Binder mutations against a Halorubrum DUF2249 protein

The target is a DUF2249 domain-containing protein from Halorubrum.

Target sequence: MELETAALERTDAPADRPVETLDVRDLGPPEPLRQTLELLADLPDETVLVQRNDRAPQFLYPKLDDRGYAHETIEADGAVVTAIWMAGDDTGVSDETVADGTDEEGDR

Starting binder sequence: PLYYEPIIIKLPILFKGKRYYLIVVTINEILWFFLYDPKTGRLEKITDYDDYEYAYRYYMRNAPQ

Co-folded model of the target and the binder:
């Protein structure tokens, strides 16, 4: 299973958006932090970034929070994978229609 | 903002039993650490994660406010 697929299936990251990947496993600090933040600044807001690391990117998390990104980290196949996406209601079409066939996600 | 002014701070440090200066550079709120050996003139970027965390904690404790 591809790591970005696992990240999308196992996190709250939106699965219907473009996905970019960044592999920082061979980089020493602070390059993983720098390259991740630079790429995020260049990506469209709707794009989900999936970062592949060999450890939890502890210095990244507060920077993401400060910038309004949601993020979730999982372990898959020996890698530490972080999905990063813009938090909030940015589907832009219908306020309540963000479902895989209905407008209710197991509530209401 | 796109405003970039690196802040360079030089701190004496005992690192793994040897005396260096820790060179701290800040660019876009990201900290970069180097070890300067004044006896040889060598400057080496800290690229090991545990060494970086040690330098970070040393900097936070010893840098001017």

Every structure and outcome here is a computer prediction, with no laboratory measurement behind it.

1. Do the binder mutations E29K, I46L and E53R improve recognition of the target? No, predicted recognition is far worse than for the starting binder, which remains the current lead. Binder loop residue E29 makes a salt bridge and a backbone hydrogen bond with target K63, while I46 and E53 only graze the target. The mutant has no reliable modelled placement. Charge reversal beside K63 is a plausible cause, but this mutant cannot separate the three mutations.

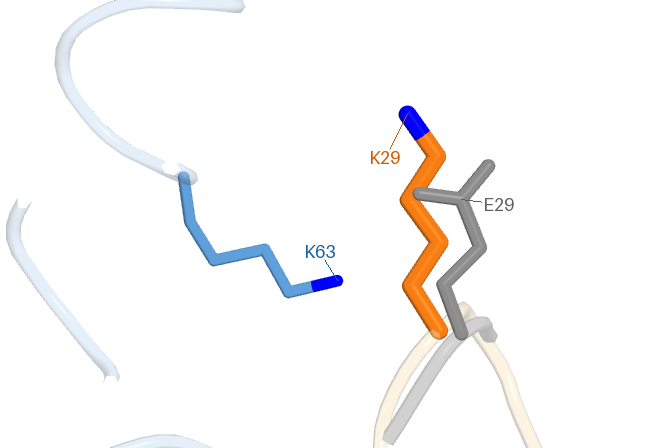
E29K is overlaid on the earlier pose, with the old side chain gray, the new one orange and target K63 blue. Throughout, dashed lines are the polar contacts of just the one model drawn; the text counts only contacts that most of the models share.

2. Is the Y49K mutant worth pursuing for binding? Not as it stands: it is predicted to bind worse than the current lead. Y49, in the binder's helix, rests against target P29 and R55. With lysine there, the binder's position becomes uncertain, perhaps because this arrangement depends on the broad aromatic ring.

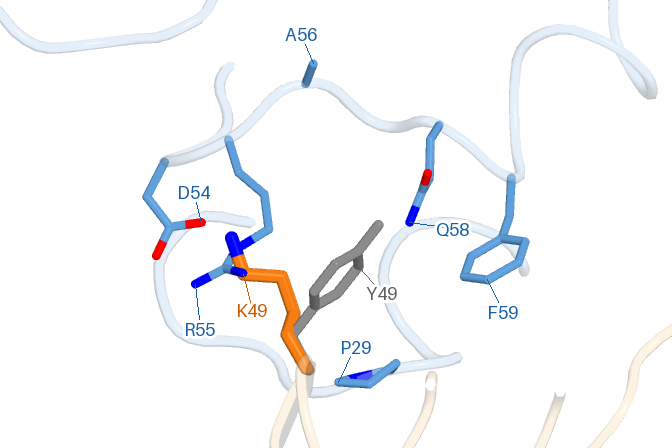
Y49K is overlaid on the earlier pose near target P29, D54, R55 and F59.

3. Would the binder bind better or worse after I30L, I46W and Y49A? Far worse, the prediction says. Binder strand residue I30 fits against target P30, L33 and R34. The mutant reshapes that side chain, enlarges peripheral I46 and removes the ring lying on target P29 and R55. No dependable complex emerges, and any of these changes could contribute.

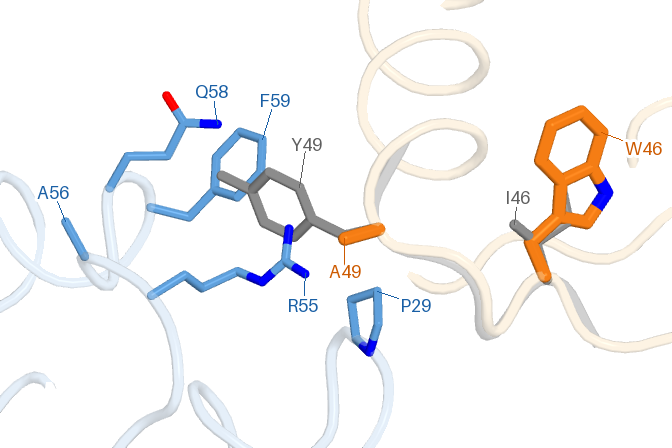
Y49A and I46W are overlaid on the earlier pose near target P29, R55, Q58 and F59.

4. If a mutant with I30Y, W32D and T47L were made, would it lose grip on the target? Yes, its predicted grip loosens greatly. Binder W32 lies against target P30, E31 and R34, adjoining the patch covered by I30, whereas binder T47 only brushes target G28 and P29. The mutant finds no convincing placement. Aspartate may leave this patch poorly covered and repel target E31, although tyrosine could also crowd it.

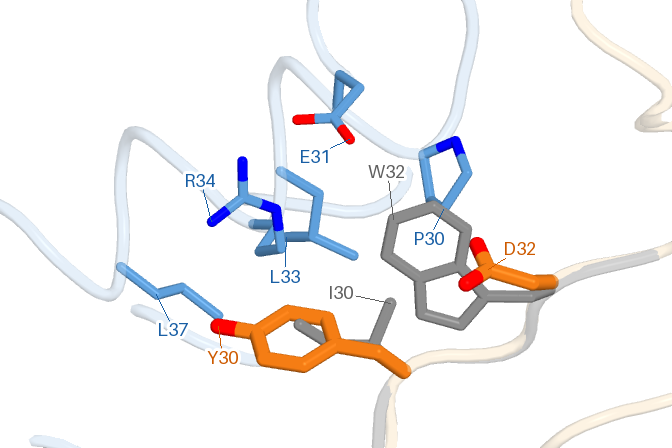
I30Y and W32D are overlaid on the earlier pose near target P30, E31, L33 and R34.

5. Is binding lower or higher after E29K alone? Predicted binding is much lower, with no trustworthy arrangement of the complex. This mutation is therefore damaging even without its companions in mutant 1. The likely reason is that a positive side chain replaces the acid that pairs with target K63, which is itself positive.

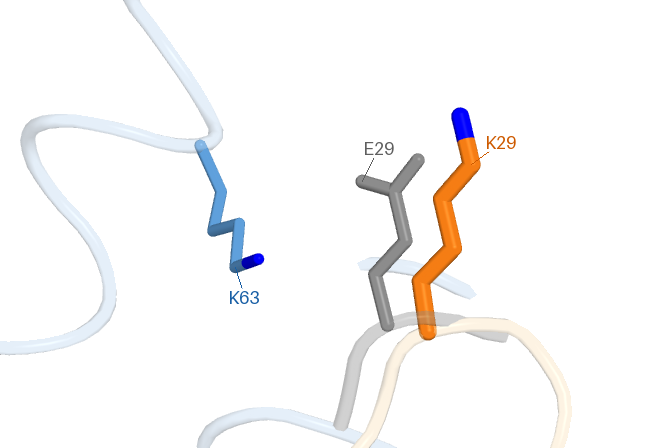
E29K is overlaid on the earlier pose beside target K63.

6. Does Y52S count as a gain, a loss or neutral for binding? It is a large predicted loss. Binder Y52 reaches from the helix to target P29, P30 and F59. Aromatic rings pack well against proline and phenylalanine, and small, polar serine probably cannot cover that surface. The mutant has no well-defined position on the target.

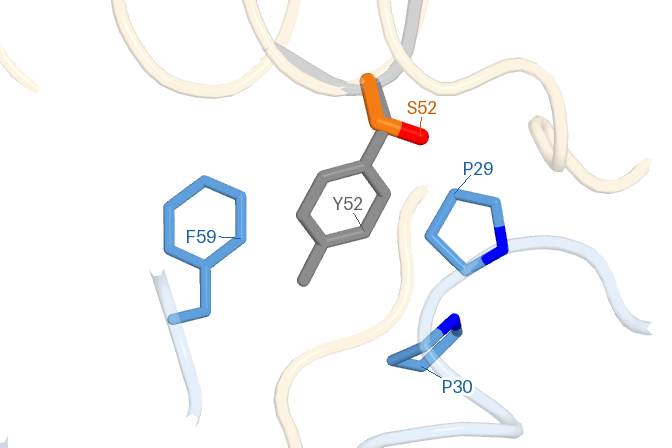
Y52S is overlaid on the earlier pose near target P29, P30 and F59.

7. Does L31K confer improved recognition of the target? Yes, predicted recognition improves, and this mutant becomes the current lead. Both leucine and lysine at this binder strand position merely skim target P30. Elsewhere, binder Y49 gains packing against target G28, and binder E29 loses its backbone hydrogen bond to target K63. These small changes do not clearly explain the gain.

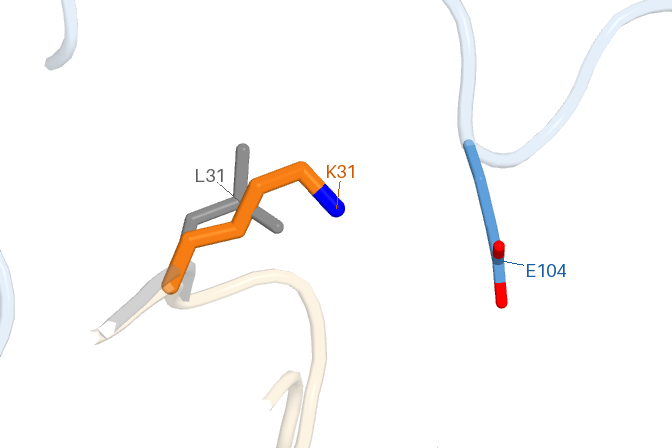
L31K is shown with target E104, with the old binder overlaid on the new pose.

8. Is adding E29D worth pursuing for binding? Not alone, as the mutant is predicted to bind far worse. In the current lead, binder E29 forms salt bridges with target K63 and R67, close to the like-charged target D66. Aspartate keeps the charge but is a carbon shorter, so it may not reach its partners from this particular pose. No reliable model of the mutant complex is available to check that idea.

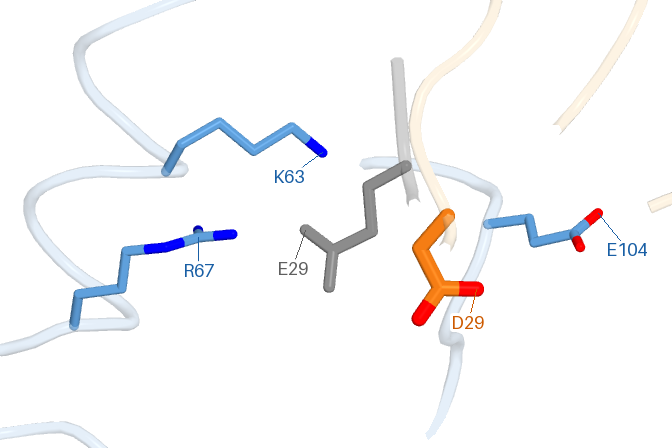
E29D is overlaid on the earlier pose with target K63, R67 and E104.

9. Would the binder bind better or worse after Q65K? Far worse than the current lead, according to the model. Q65 is the binder's last residue and has no persistent contact with the target, yet lysine there leaves the whole placement in doubt. The contacts offer no explanation.

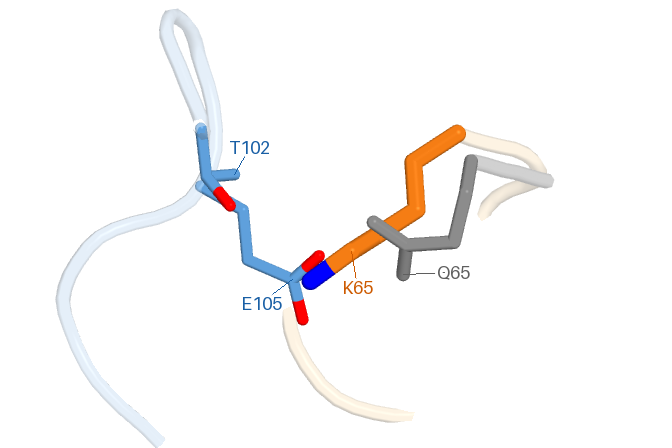
Q65K is overlaid on the earlier pose with target T102 and E105.

10. If L2P, E29D and Y49K were made together, would the binder lose grip? No, its predicted grip tightens greatly, and this mutant, which retains L31K, becomes the current lead. The binder shifts on the target. Its D29 gives up the glutamate's link to target R67 and engages K63 through packing, a salt bridge and a backbone hydrogen bond. Binder K49 keeps the tyrosine's packing against target P29 and R55, loses that against G28 and P32, and adds a salt bridge to D54 and a hydrogen bond to the R25 backbone. Binder D50 and E53 now pair with target R55, and binder R57 hydrogen bonds to target Q58, while binder Y52 leaves target F59. Binder position 2 has no lasting contact before or after. E29D and Y49K each scored worse alone in earlier backgrounds, so the mutations probably depend on one another and on the shifted pose; none earns sole credit.

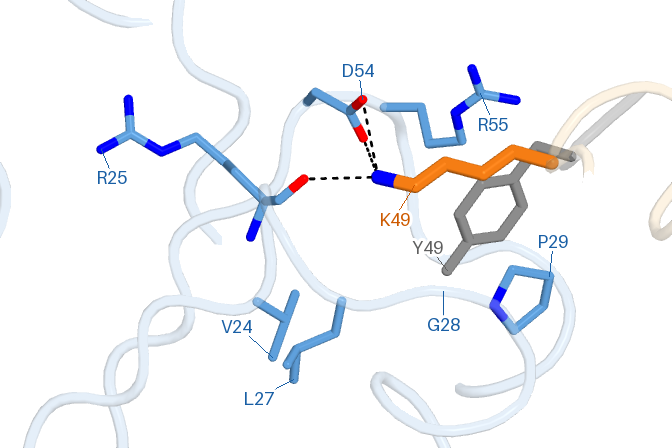
Y49K is shown with target R25, P29, D54 and R55.

11. Is binding lower or higher after W32V, Y52W and E53D? It is predicted to be much lower than for the current lead. Binder V32 keeps contact with target P30 but loses R34. Binder W52 holds target P29 and P30 and adds F59. Binder D53 retains the salt bridge to target R55 and packing against F59, but loses the hydrogen bond to Q58. The shortened side chains may be responsible, though a cost from the bulkier W52 cannot be excluded.

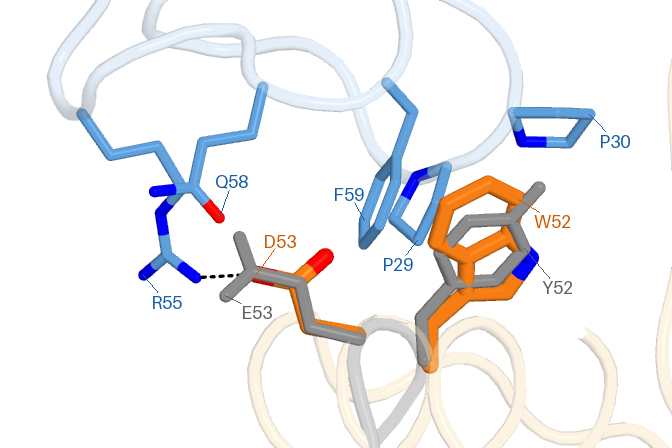
E53D and Y52W are shown with target P29, P30, R55, Q58 and F59.

12. Is R57K a gain, a loss or neutral for binding? It is about neutral in the prediction, so the current lead keeps R57. At this binder helix position, lysine, like arginine, hydrogen bonds to target Q58 and lies against F59. Either long side chain with a hydrogen-bond donor at its tip seems adequate.

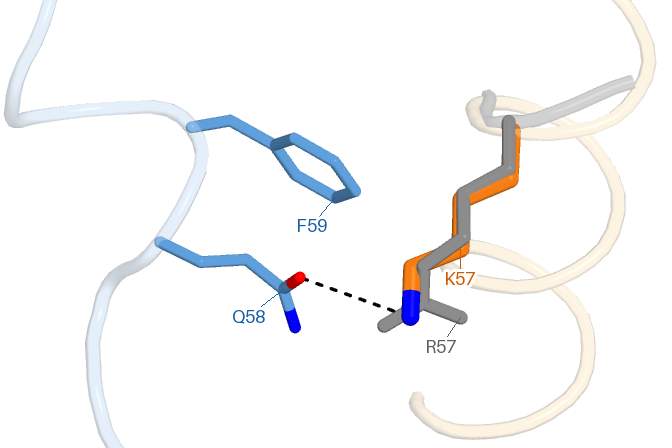
R57K is shown with target Q58 and F59.

13. Do T47K, K49L and R57T improve recognition of the target? No, predicted recognition worsens relative to the current lead. Binder L49 preserves packing against target P29 and R55 but cannot make lysine's polar links to R25 and D54. Binder T57 loses the hydrogen bond to target Q58 and scarcely reaches F59, while binder position 47 stays peripheral. The lost polar contacts are a likely cause, though their shares are unknown.

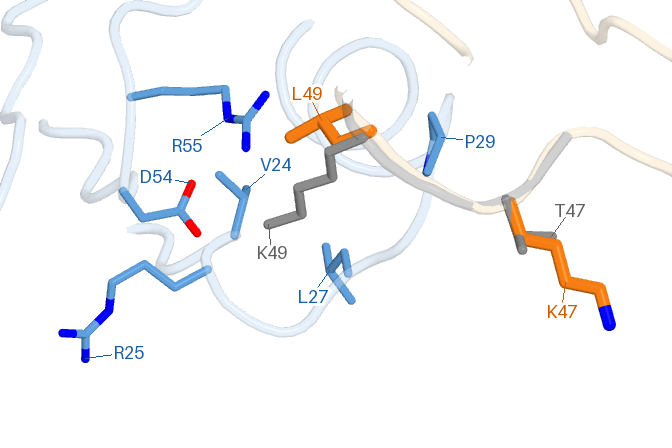
K49L and T47K are shown with target R25, P29, D54 and R55.

14. Is the D29E mutant worth pursuing? Not for binding, which is predicted to be essentially unchanged, so the current lead keeps D29. Glutamate trades aspartate's packing and backbone hydrogen bond at target K63 for a salt bridge to R67, while keeping the one to K63. Binder Y52 also regains target F59. Either acid serves in this background, suggesting that E29D is not essential to the gain in mutant 10.

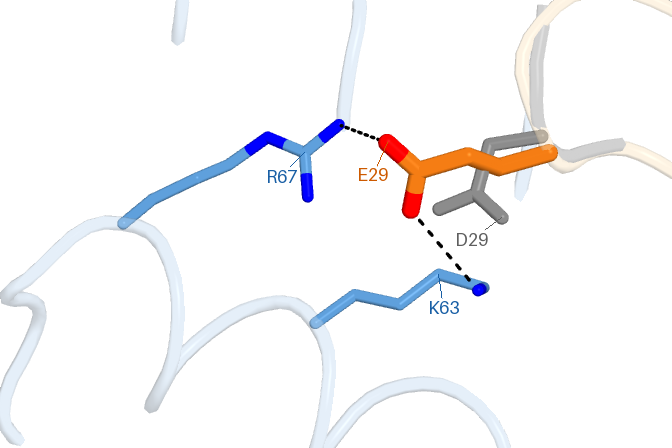
D29E is shown with target K63 and R67.

15. Would the binder bind better or worse after K49L alone? It is expected to bind far worse than the current lead. Leucine lacks the charged tip that ties binder K49 to target D54 and the R25 backbone, and the mutant cannot be placed with confidence. Those links appear important in the shifted pose. The contacts do not explain why mutant 13, which also carries K49L, suffers less.

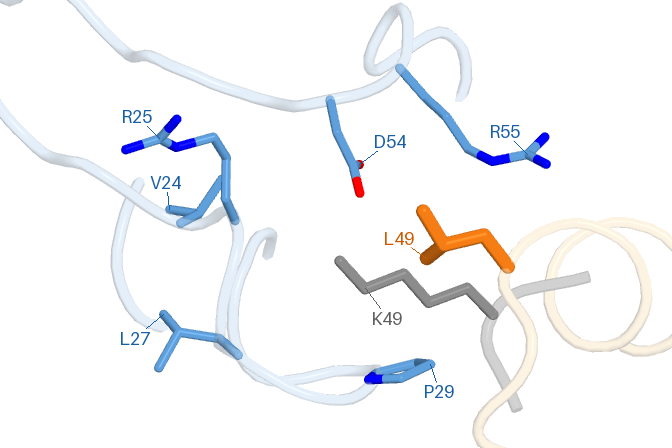
K49L is shown with target R25, P29, D54 and R55.

16. If the D29T mutant were made, would it lose grip on the target? Yes, its modelled grip is far looser than the current lead's. Binder D29 packs and bonds with target K63, whereas the threonine mutant has no dependable placement. Threonine is similar in size but uncharged, which points to the missing salt bridge as the likely cause.

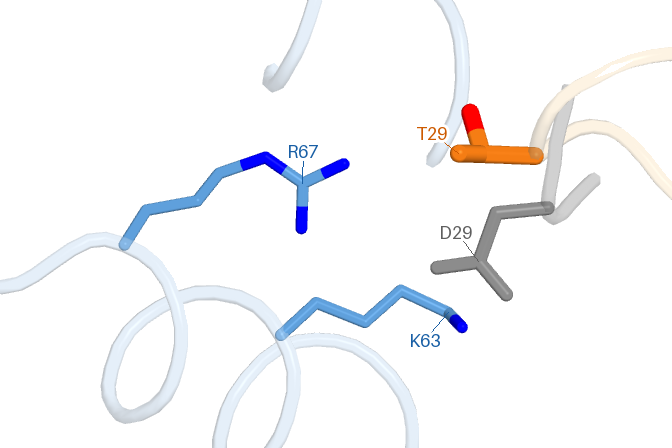
D29T is overlaid on the earlier pose near target K63 and R67.

The best design overall is mutant 10, carrying L2P, E29D, L31K and Y49K. Its interface is confidently modelled, and it is predicted to bind far better than the starting binder.

Final binder sequence: PPYYEPIIIKLPILFKGKRYYLIVVTINDIKWFFLYDPKTGRLEKITDKDDYEYAYRYYMRNAPQ

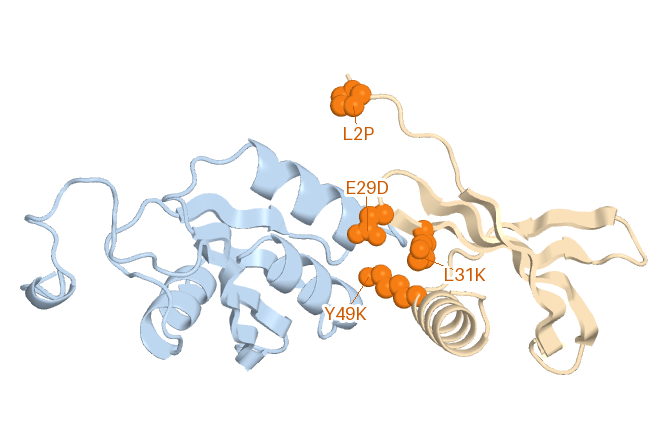
The whole final complex shows the target in pale blue and the binder in pale orange, with side chains that differ from the start as orange spheres.

Against this target, the predictions favor nonpolar packing supported by well-matched charges. Binder I30 and W32 cover target P30 and R34, with I30 also reaching L33. Binder Y52 covers target P29 and P30, and binder Y56 lies against target F59. Large nonpolar or aromatic side chains appear to suit these sites, although I30 and W32 are changed only alongside other residues and Y56 is untested.

Among the binder's polar positions, the predictions favor an acid at 29 facing target K63, with either aspartate or glutamate serving in the final design. In the final pose they also favor lysine at 49, reaching target D54 and the R25 backbone. Binder acids D50 and E53 complement target R55, and arginine or lysine at binder position 57 reaches target Q58 and F59. Binder K31 is favored too, for no clear structural reason.

The predictions argue against removing or reversing the charge at binder position 29, shrinking Y52 to serine, replacing K49 with leucine, or introducing Q65K. They also caution against judging a mutation from a single background: lysine at 49 is unfavorable in the starting binder, yet central to the final modelled interface.